The target is a G domain-containing protein from Flavobacteriales.

Target sequence: MKKILIVKGVSDAGKSTIINQVNDWVLANYTNTNTITIEGNGVDRYGYIQVGRFRIGFISEGDTYEHVKLRLDELHLLDCDVIVCASRTRLSSFTAVWEFINLHNTVRLTYLHRFINVFFPANTPQTDLVVKELQTWLTGLEKL

Starting binder sequence: SEELRAAIAELLRLGREYKKARRRNNAVEDKLGQKLSKEEFREVKAELDEADDAYKEAYGKVTDQFAVVYRAAGREGDGNEHISDLFEFLSAI

Folding the sequences together gives this model.
């Protein structure tokens, strides 16, 4: 069973900060890692981390339909076991996420999906709650 | 004090409303993995927009009331540095 974890919030919420902190945590918490950056800078990251046999995809920019759609499709084709991405609440990137979930789950349930809602700006104590929730979903990967 | 007791009682009431709003939002979000007609999509989207608004409002009310409790306990500021303890407590109720 694959997983998709979606950090959902408005454009000024701490979505990319949260996803980037989780990305950094995976690198610090697991030893057999290899990172492939497909595109981006230190703020907007797109790529994957290979953790032994597990592949974790990251899309920290979540504002535009076209970018999120293309990147989700690419990470799916790269056979990521877990995708961590960002989404807006009502607009184009949310539509891209919804279409992805619908496409891959209507005939056969391929992705267990979980939304994590963000109602606060970046760099508040609430950011840590969401990071910890995502870390919980990603704990124990080296055992598989 | 009576002020602190009343503030805590209100926080618990708002906490229960927050958990209801969260559960409703999660249930609507779960529908996104189902095969939906165009009409069903519009209905789910409208339901999700309503659930998102209610969830955001309930979240704000709980965090605002936590600040009221913090100040009624004689503390300065809003107590936001302790917000994770609030949500851990609410999850246990």
């Amino acid at each position: 069973m694959k997983k998709i974890l979606i950090v959902k919030g408005v454009s000024d919420a701490g979505k990319s900060t949260i996803i980037n902190q989780v990305n950094d945590w995976v690198l610090a918490n697991y030893t057999n890692t290899n990172t492939i950056t497909i595109e981006g800078n230190g703020v907007d990251r797109y790529g994957y981390i290979q953790v032994g046999r597990f592949r974790i995809g990251f899309i920290s920019e979540g504002d535009t339909y076209e970018h999120v759609k293309l990147r989700l499709d690419e990470l799916h084709l790269l056979d990521c076991d877990v995708i961590v991405c960002a989404s807006r609440t009502r607009l184009s990137s949310f539509t891209a996420v919804w279409e992805f979930i619908n496409l891959h789950n209507t005939v056969r349930l391929t992705y267990l999906h979980r939304f994590i809602n963000v109602f606060f700006p970046a760099n508040t104590p609430q950011t840590d709650l969401v990071v910890k929730e995502l870390q919980t979903w990603l704990t124990g990967l080296e055992k598989l | 004090s009576e002020e602190l007791r009343a503030a805590i009682a209100e926080l618990l009431r708002l906490g229960r409303e927050y958990k209801k709003a969260r559960r409703r939002n999660n249930a609507v979000e779960d529908k996104l993995g189902q095969k939906l007609s165009k009409e069903e999509f519009r209905e789910v989207k409208a339901e999700l927009d309503e659930a998102d608004d209610a969830y955001k409002e309930a979240y704000g009310k709980v965090t605002d009331q936590f600040a009221v409790v913090y100040r009624a306990a004689g503390r300065e500021g809003d107590g936001n540095e302790h917000i994770s303890d609030l949500f851990e407590f609410l999850s246990a109720i």

All structures and binding outcomes here are computed predictions, not measurements.

## Mutant 1: the second helix and adjoining loop

In terms of predicted binding, L36M/F41I/D49Y/D53Y makes the binder far inferior to the starting design, which remains the running best. No reliable complex emerges. Binder Asp49 and Asp53 originally form salt bridges with target Arg90, and binder Phe41 rests against target Trp98. Losing charge pairing and an aromatic contact together may explain the result.

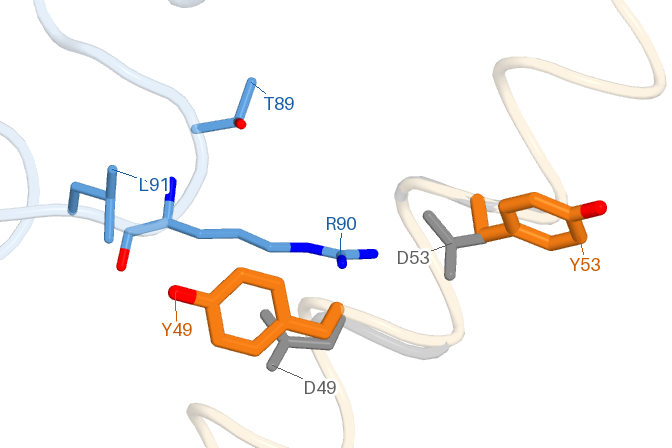
D49Y/D53Y overlaid on the earlier pose near target Thr89, Arg90 and Leu91, with old side chains gray, new ones orange and target residues blue. Dashes in these pictures mark polar contacts in a single prediction; some don't hold up in repeat predictions, and the text doesn't count them.

## Mutant 2: positions 30, 34, 59 and 81

With D30E/Q34M/Y59F/E81M on the binder, modelled affinity decreases relative to the running best. Binder Phe59 keeps the tyrosine's contacts with target Phe119 and Phe120, and binder Glu30 gains a salt bridge to target Arg114. However, the backbone hydrogen bond from binder position 34 to target Asn102 disappears, as do the contacts of binder Asn80 and Ile83 with target Gln126. These losses may outweigh the gain.

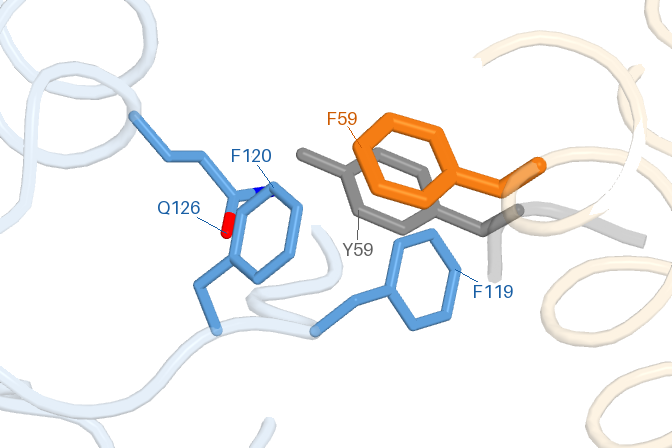
Y59F beside target Phe119, Phe120 and Gln126.

## Mutant 3: positions 32 and 81

L32K/E81Y pushes predicted binding sharply downward, leaving the binder's placement uncertain. Binder Leu32 sits against target Phe94, Trp98 and Phe115, whereas binder Glu81 has no lasting partner. The likelier cause is therefore the lysine, since burying a charge among hydrophobic rings is costly.

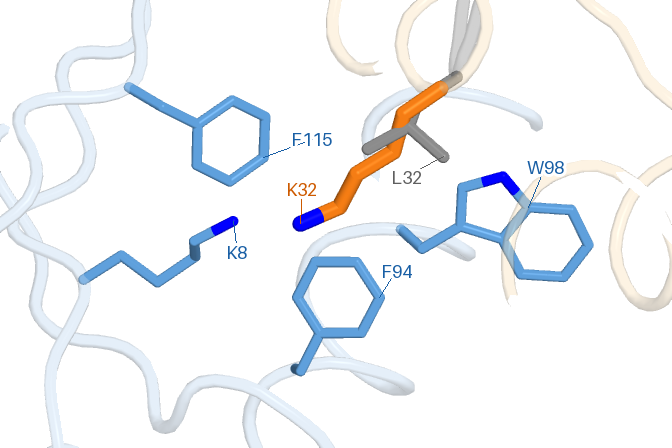
L32K overlaid on the earlier pose near target Lys8, Phe94, Trp98 and Phe115.

## Mutant 4: positions 56 and 59

As a result of K56Q/Y59D, computed affinity falls steeply, and no dependable complex forms. Binder Lys56 and Tyr59 both lie against target Phe119, with the tyrosine also covering target Phe120. A short, charged aspartate is probably a poor partner for this aromatic surface.

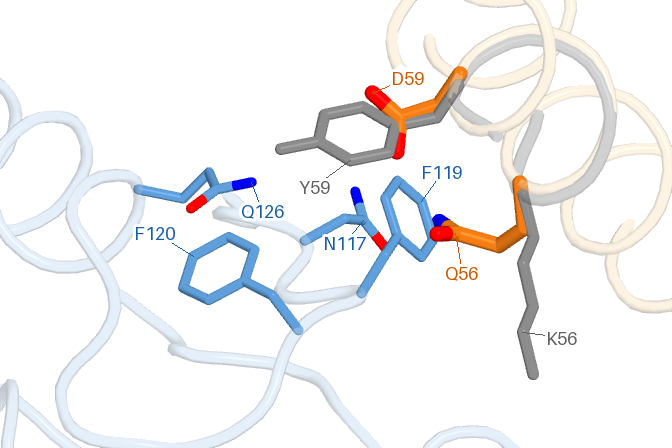
K56Q/Y59D overlaid on the earlier pose near target Asn117, Phe119, Phe120 and Gln126.

## Mutant 5: position 83

I83V presumably makes the binder inferior to the running best. Binder Ile83 leans on target Gln126, but valine, one carbon smaller, only grazes target Pro125. A new salt bridge between binder Glu88 and target Lys132 apparently does not compensate.

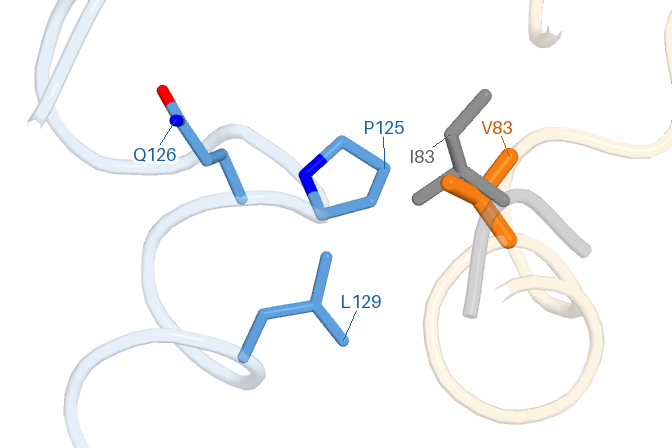
I83V near target Pro125, Gln126 and Leu129.

## Mutant 6: all three helices

N26W/Y59T/T63Y/I83V raises predicted affinity, and this mutant becomes the running best. Binder Trp26 reaches target Arg114, offering a broad ring to the cationic side chain. Binder Thr59 retains target Phe120, while binder Tyr63 newly meets Phe120 and Gln126. Binder Val83 now rests on target Pro125.

Elsewhere, binder Phe41 gains target Leu91 and Phe94, although binder Glu29 loses its bonds to target Lys8 and Asn117. Since I83V alone was unfavorable, the benefit probably comes from the other substitutions or the combination.

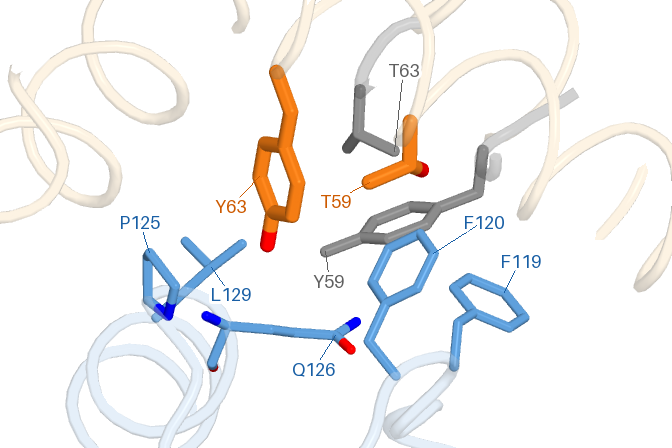
Y59T/T63Y near target Phe119, Phe120, Pro125, Gln126 and Leu129.

## Mutant 7: positions 29, 41, 84 and 85

E29D/F41S/S84D/D85A drives expected binding far downward, with no credible docking. The binder gives up Phe41's ring against target Leu91, Phe94 and Trp98, and Asp85's salt bridge to target Lys132. It also shortens the side chain paired with target Arg114 and puts a charge beside target Leu129. Any of these could contribute.

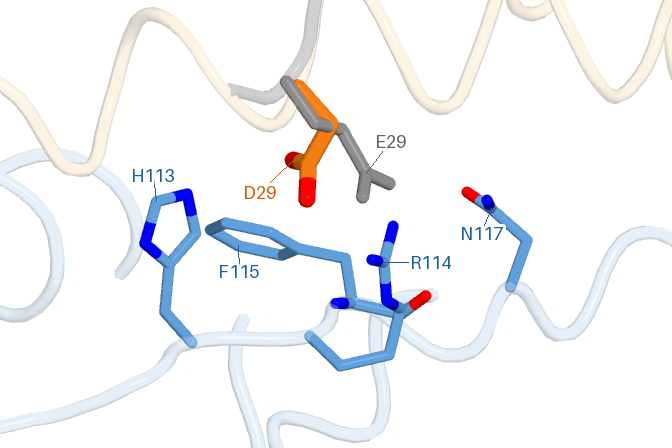
E29D overlaid on the earlier pose near target His113, Arg114, Phe115 and Asn117.

## Mutant 8: a ring at position 83

As a result of V83F, predicted affinity decreases. Binder Phe83 contacts target Pro125 just as valine does, so the extra bulk finds no new partner. The contacts alone do not explain the decline.

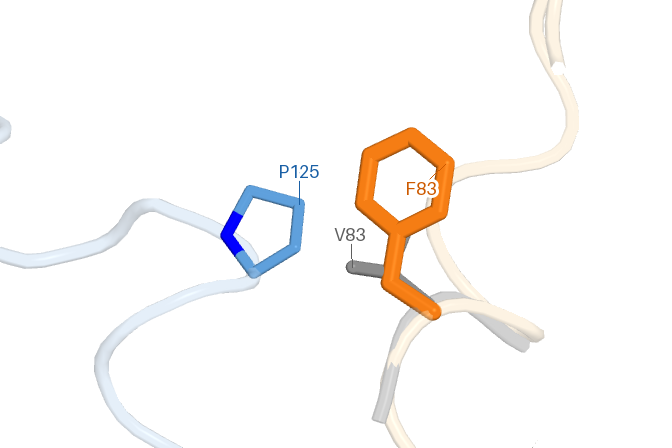
V83F beside target Pro125.

## Mutant 9: the first helix

In the model, W26D/G33N leaves the binder far inferior to the running best. Binder Asp26 exchanges ring packing for a salt bridge with target Arg114, and binder Asn33 hydrogen-bonds to target His113. Yet binder Phe41 and Lys45 both lose target Leu91. A side chain in place of glycine may lever the binder away from that contact.

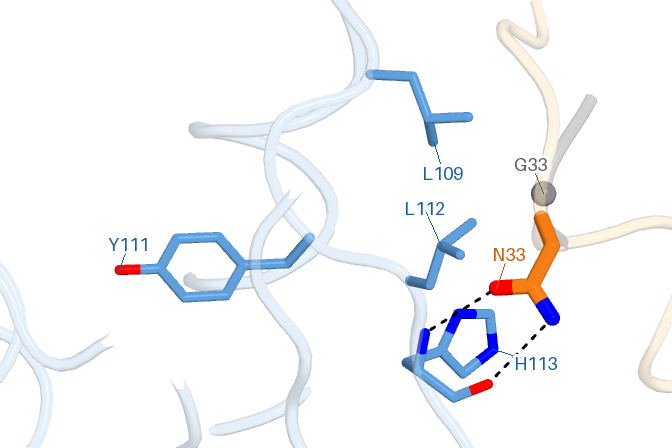
G33N near target Leu109, Tyr111, Leu112 and His113, with the old binder overlaid on the new pose.

## Mutant 10: positions 33 and 85

With G33V/D85S, computed affinity is greatly decreased relative to the running best. Binder Val33 presses against target Asn105, and binder Ser85 loses the salt bridge to target Lys132. Binder Phe41 and Lys45 again let go of target Leu91. This repeated loss suggests that binder position 33 has little room for a side chain.

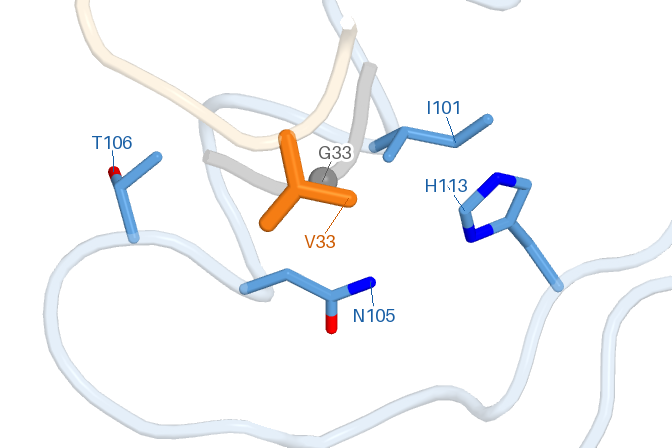
G33V near target Ile101, Asn105, Thr106 and His113.

## Mutant 11: positions 48 and 83

L48W/V83Y sends predicted binding steeply downward, and the model finds no convincing arrangement. Binder Leu48 already meets target Phe94, and binder Val83 meets target Pro125. Large rings may overcrowd these sites, consistent with the decline seen for V83F.

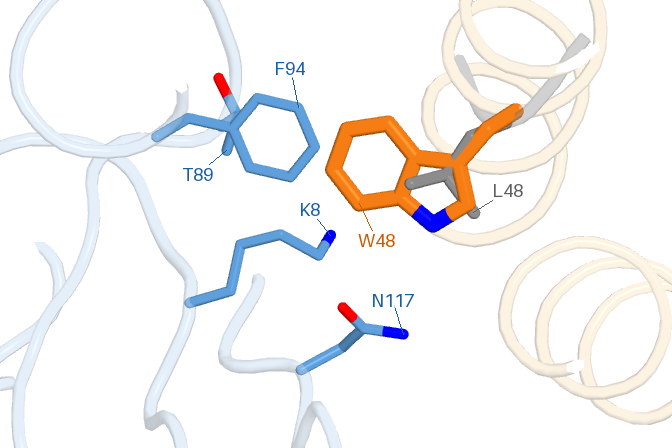
L48W near target Lys8, Thr89, Phe94 and Asn117.

## Mutant 12: positions 26, 56, 63 and 84

After W26R/K56A/Y63I/S84D, expected affinity drops sharply, with no trustworthy complex. Binder Arg26 would face the like charge of target Arg114, and binder Asp84 would adjoin hydrophobic target Leu129. Smaller residues also replace binder Lys56 and Tyr63, both partners of target Phe120. The individual effects cannot be separated.

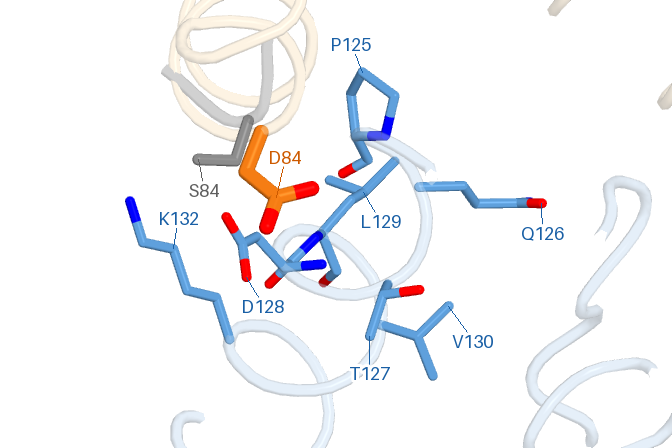
S84D overlaid on the earlier pose near target Pro125 through Val130 and Lys132.

## Mutant 13: positions 56 and 80

K56A/N80P presumably makes the binder superior, and it becomes the running best. Binder Ala56 keeps target Phe119 but releases Phe120, binder Pro80 gives up target Pro125, and binder Phe87 gains target Glu133. Binder Trp26 and Val83 lose their contacts with target Arg114 and Pro125, respectively. The contacts do not readily explain the gain, though removing a charge beside aromatic rings may help.

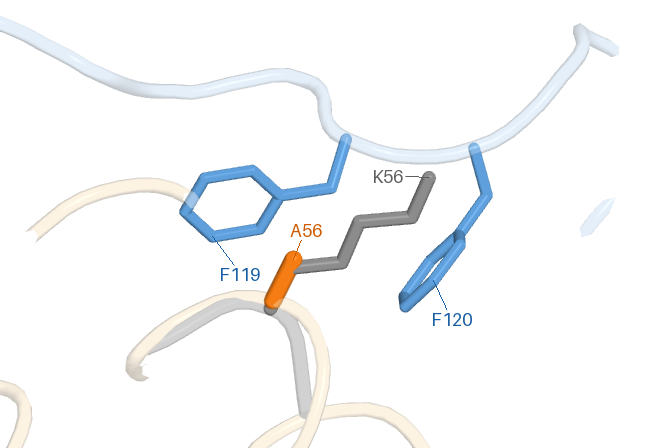
K56A beside target Phe119 and Phe120.

## Mutant 14: position 29

With E29Q on the binder, predicted affinity increases, giving a new running best. Binder Gln29 preserves glutamate's backbone hydrogen bond to target His113 and its contact with target Phe115. It adds hydrogen bonds to target Arg114 and the backbone of Phe115. An amide can donate as well as accept hydrogen bonds, which plausibly suits this strand. Binder Trp26 also regains target Arg114, and binder Leu36 settles against target Trp98.

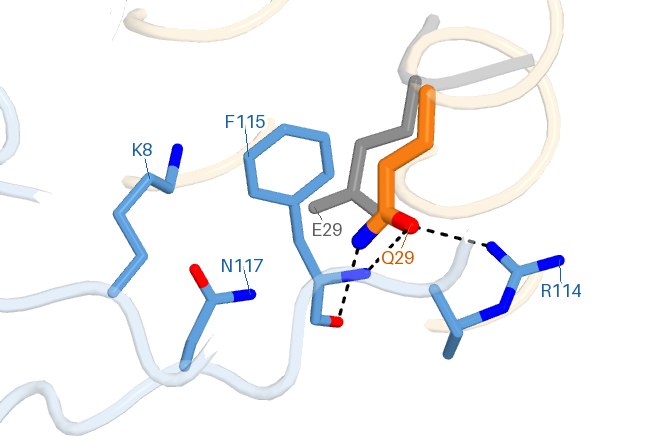
E29Q near target Lys8, Arg114, Phe115 and Asn117.

## Mutant 15: position 34

Q34D leaves modelled binding about level, and the running best stands. Either residue in this binder loop merely brushes target Asn102 and Thr106. Binder Tyr63 and Leu86 gain target Pro125 while binder Leu36 loses target Trp98, changes that may roughly cancel.

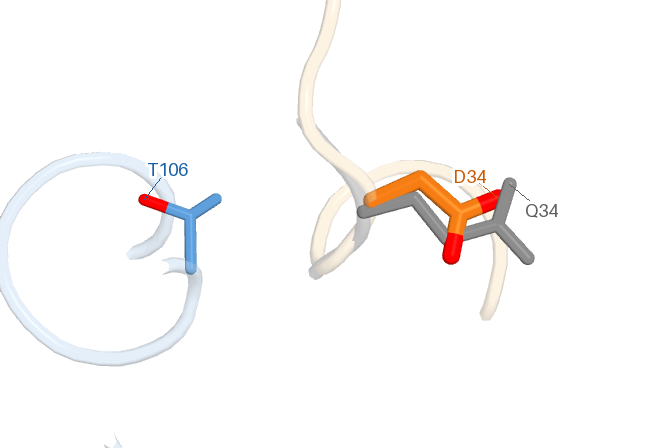
Q34D beside target Thr106.

## Mutant 16: positions 36, 41, 56 and 84

As a result of L36A/F41Y/A56L/S84L, computed affinity plunges, and the binder docks differently. Binder Leu36 and Phe41 previously shared target Trp98. Now binder Tyr41 lies along target Val107, Arg108 and Leu109, while binder Leu56 takes over target Phe94, Trp98 and Phe115. Trimming the leucine and adding a hydroxyl may weaken the original hydrophobic anchor.

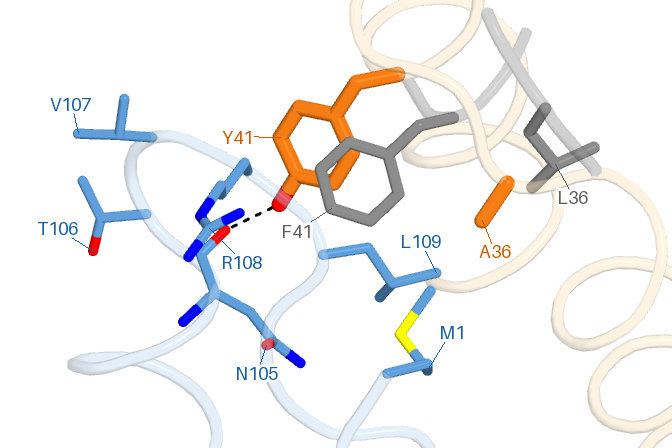
L36A/F41Y near target Met1 and Asn105 through Leu109, with the old binder overlaid on the new pose.

## Mutant 17: positions 25 and 56

N25Q/A56L is predicted to make the binder far inferior to the running best, with no well-defined complex. Binder Asn25 only skims target Asn117, whereas binder Ala56 lies against target Phe119. Branched leucine may fit poorly there, although the substitution is never tested alone.

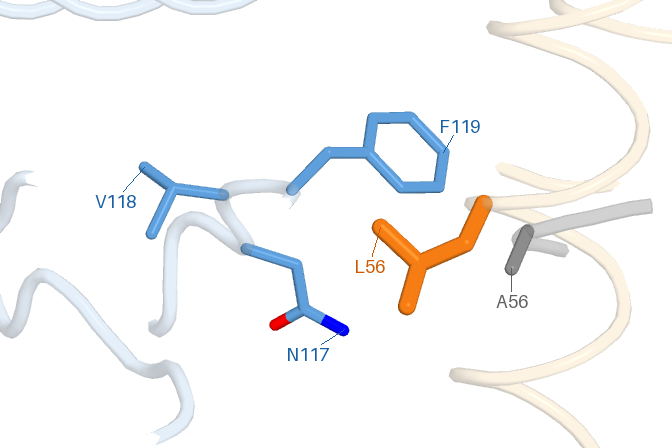
A56L near target Asn117, Val118 and Phe119.

## Mutant 18: position 26

With W26Y, expected affinity roughly matches the running best, which is retained. Binder Tyr26 lies against target Arg114 as tryptophan does, suggesting that either aromatic face serves.

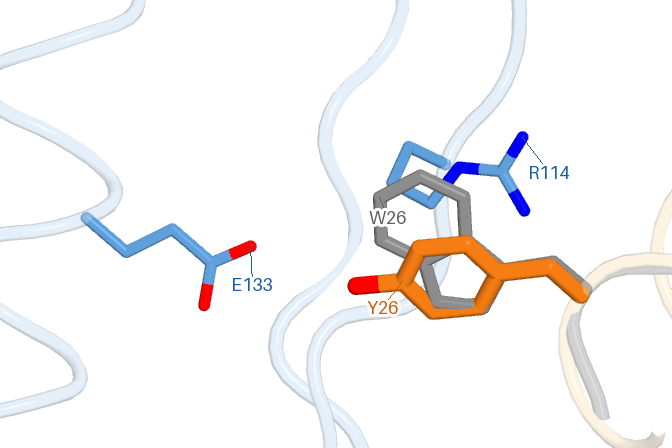
W26Y near target Arg114 and Glu133.

## Mutant 19: positions 29 and 87

Q29I/F87Q pushes predicted binding far downward and changes the docking. Binder Ile29 touches target Leu112 and lacks glutamine's hydrogen bonds along the strand. Binder Gln87 abandons phenylalanine's contacts with target Leu129, Lys132 and Glu133. Each substitution reverses the polarity of a well-connected residue, so both may matter.

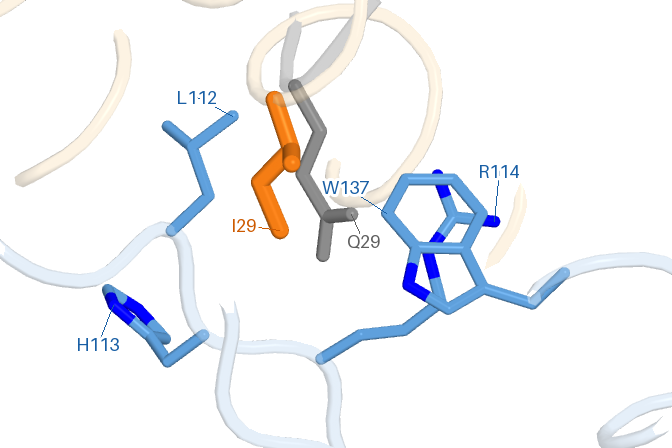
Q29I near target Leu112, His113, Arg114 and Trp137, with the old binder overlaid on the new pose.

## What the target favors

The best design overall is mutant 14, carrying N26W/E29Q/K56A/Y59T/T63Y/N80P/I83V. Its interface is modelled with confidence, and its predicted binding is far better than the starting design's.

Final binder sequence: SEELRAAIAELLRLGREYKKARRRNWAVQDKLGQKLSKEEFREVKAELDEADDAYAEATGKVYDQFAVVYRAAGREGDGPEHVSDLFEFLSAI

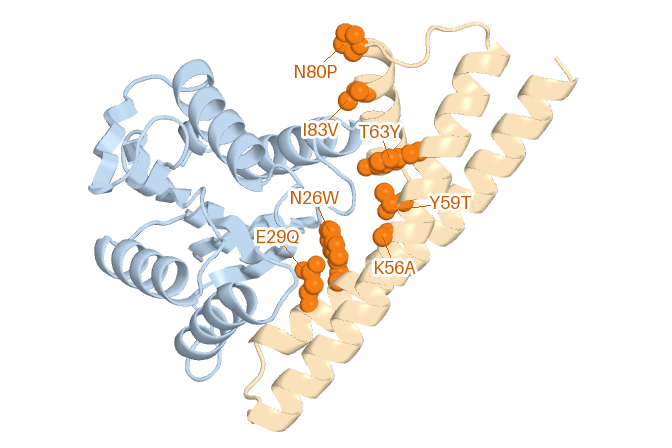
The final complex, with the target pale blue, the binder pale orange and side chains that differ from the start as orange spheres.

The predictions favor hydrophobic binder residues Leu32, Leu36, Phe41 and Leu48 over the target patch formed by Leu91, Phe94, Trp98 and Phe115. Along the target strand from His113 to Phe115, they favor glutamine at binder position 29, the only gain traced to a single substitution, with an aromatic ring at 26. Binder Asp30 and Asp52 pair with target Arg114 and Lys8.

Target Phe119 and Phe120 are covered by compact binder Ala56 and Thr59 between aromatic Tyr55 and Tyr63. Binder Val83, Leu86 and Phe87 supply nonpolar cover for target Leu129.

The predictions argue against charges at binder positions 32, 59 and 84, replacing Gly33, large rings at 48 or 83, leucine at 56, and giving up phenylalanine at 41 or 87. Most of these cautions come from combined substitutions and remain inferences.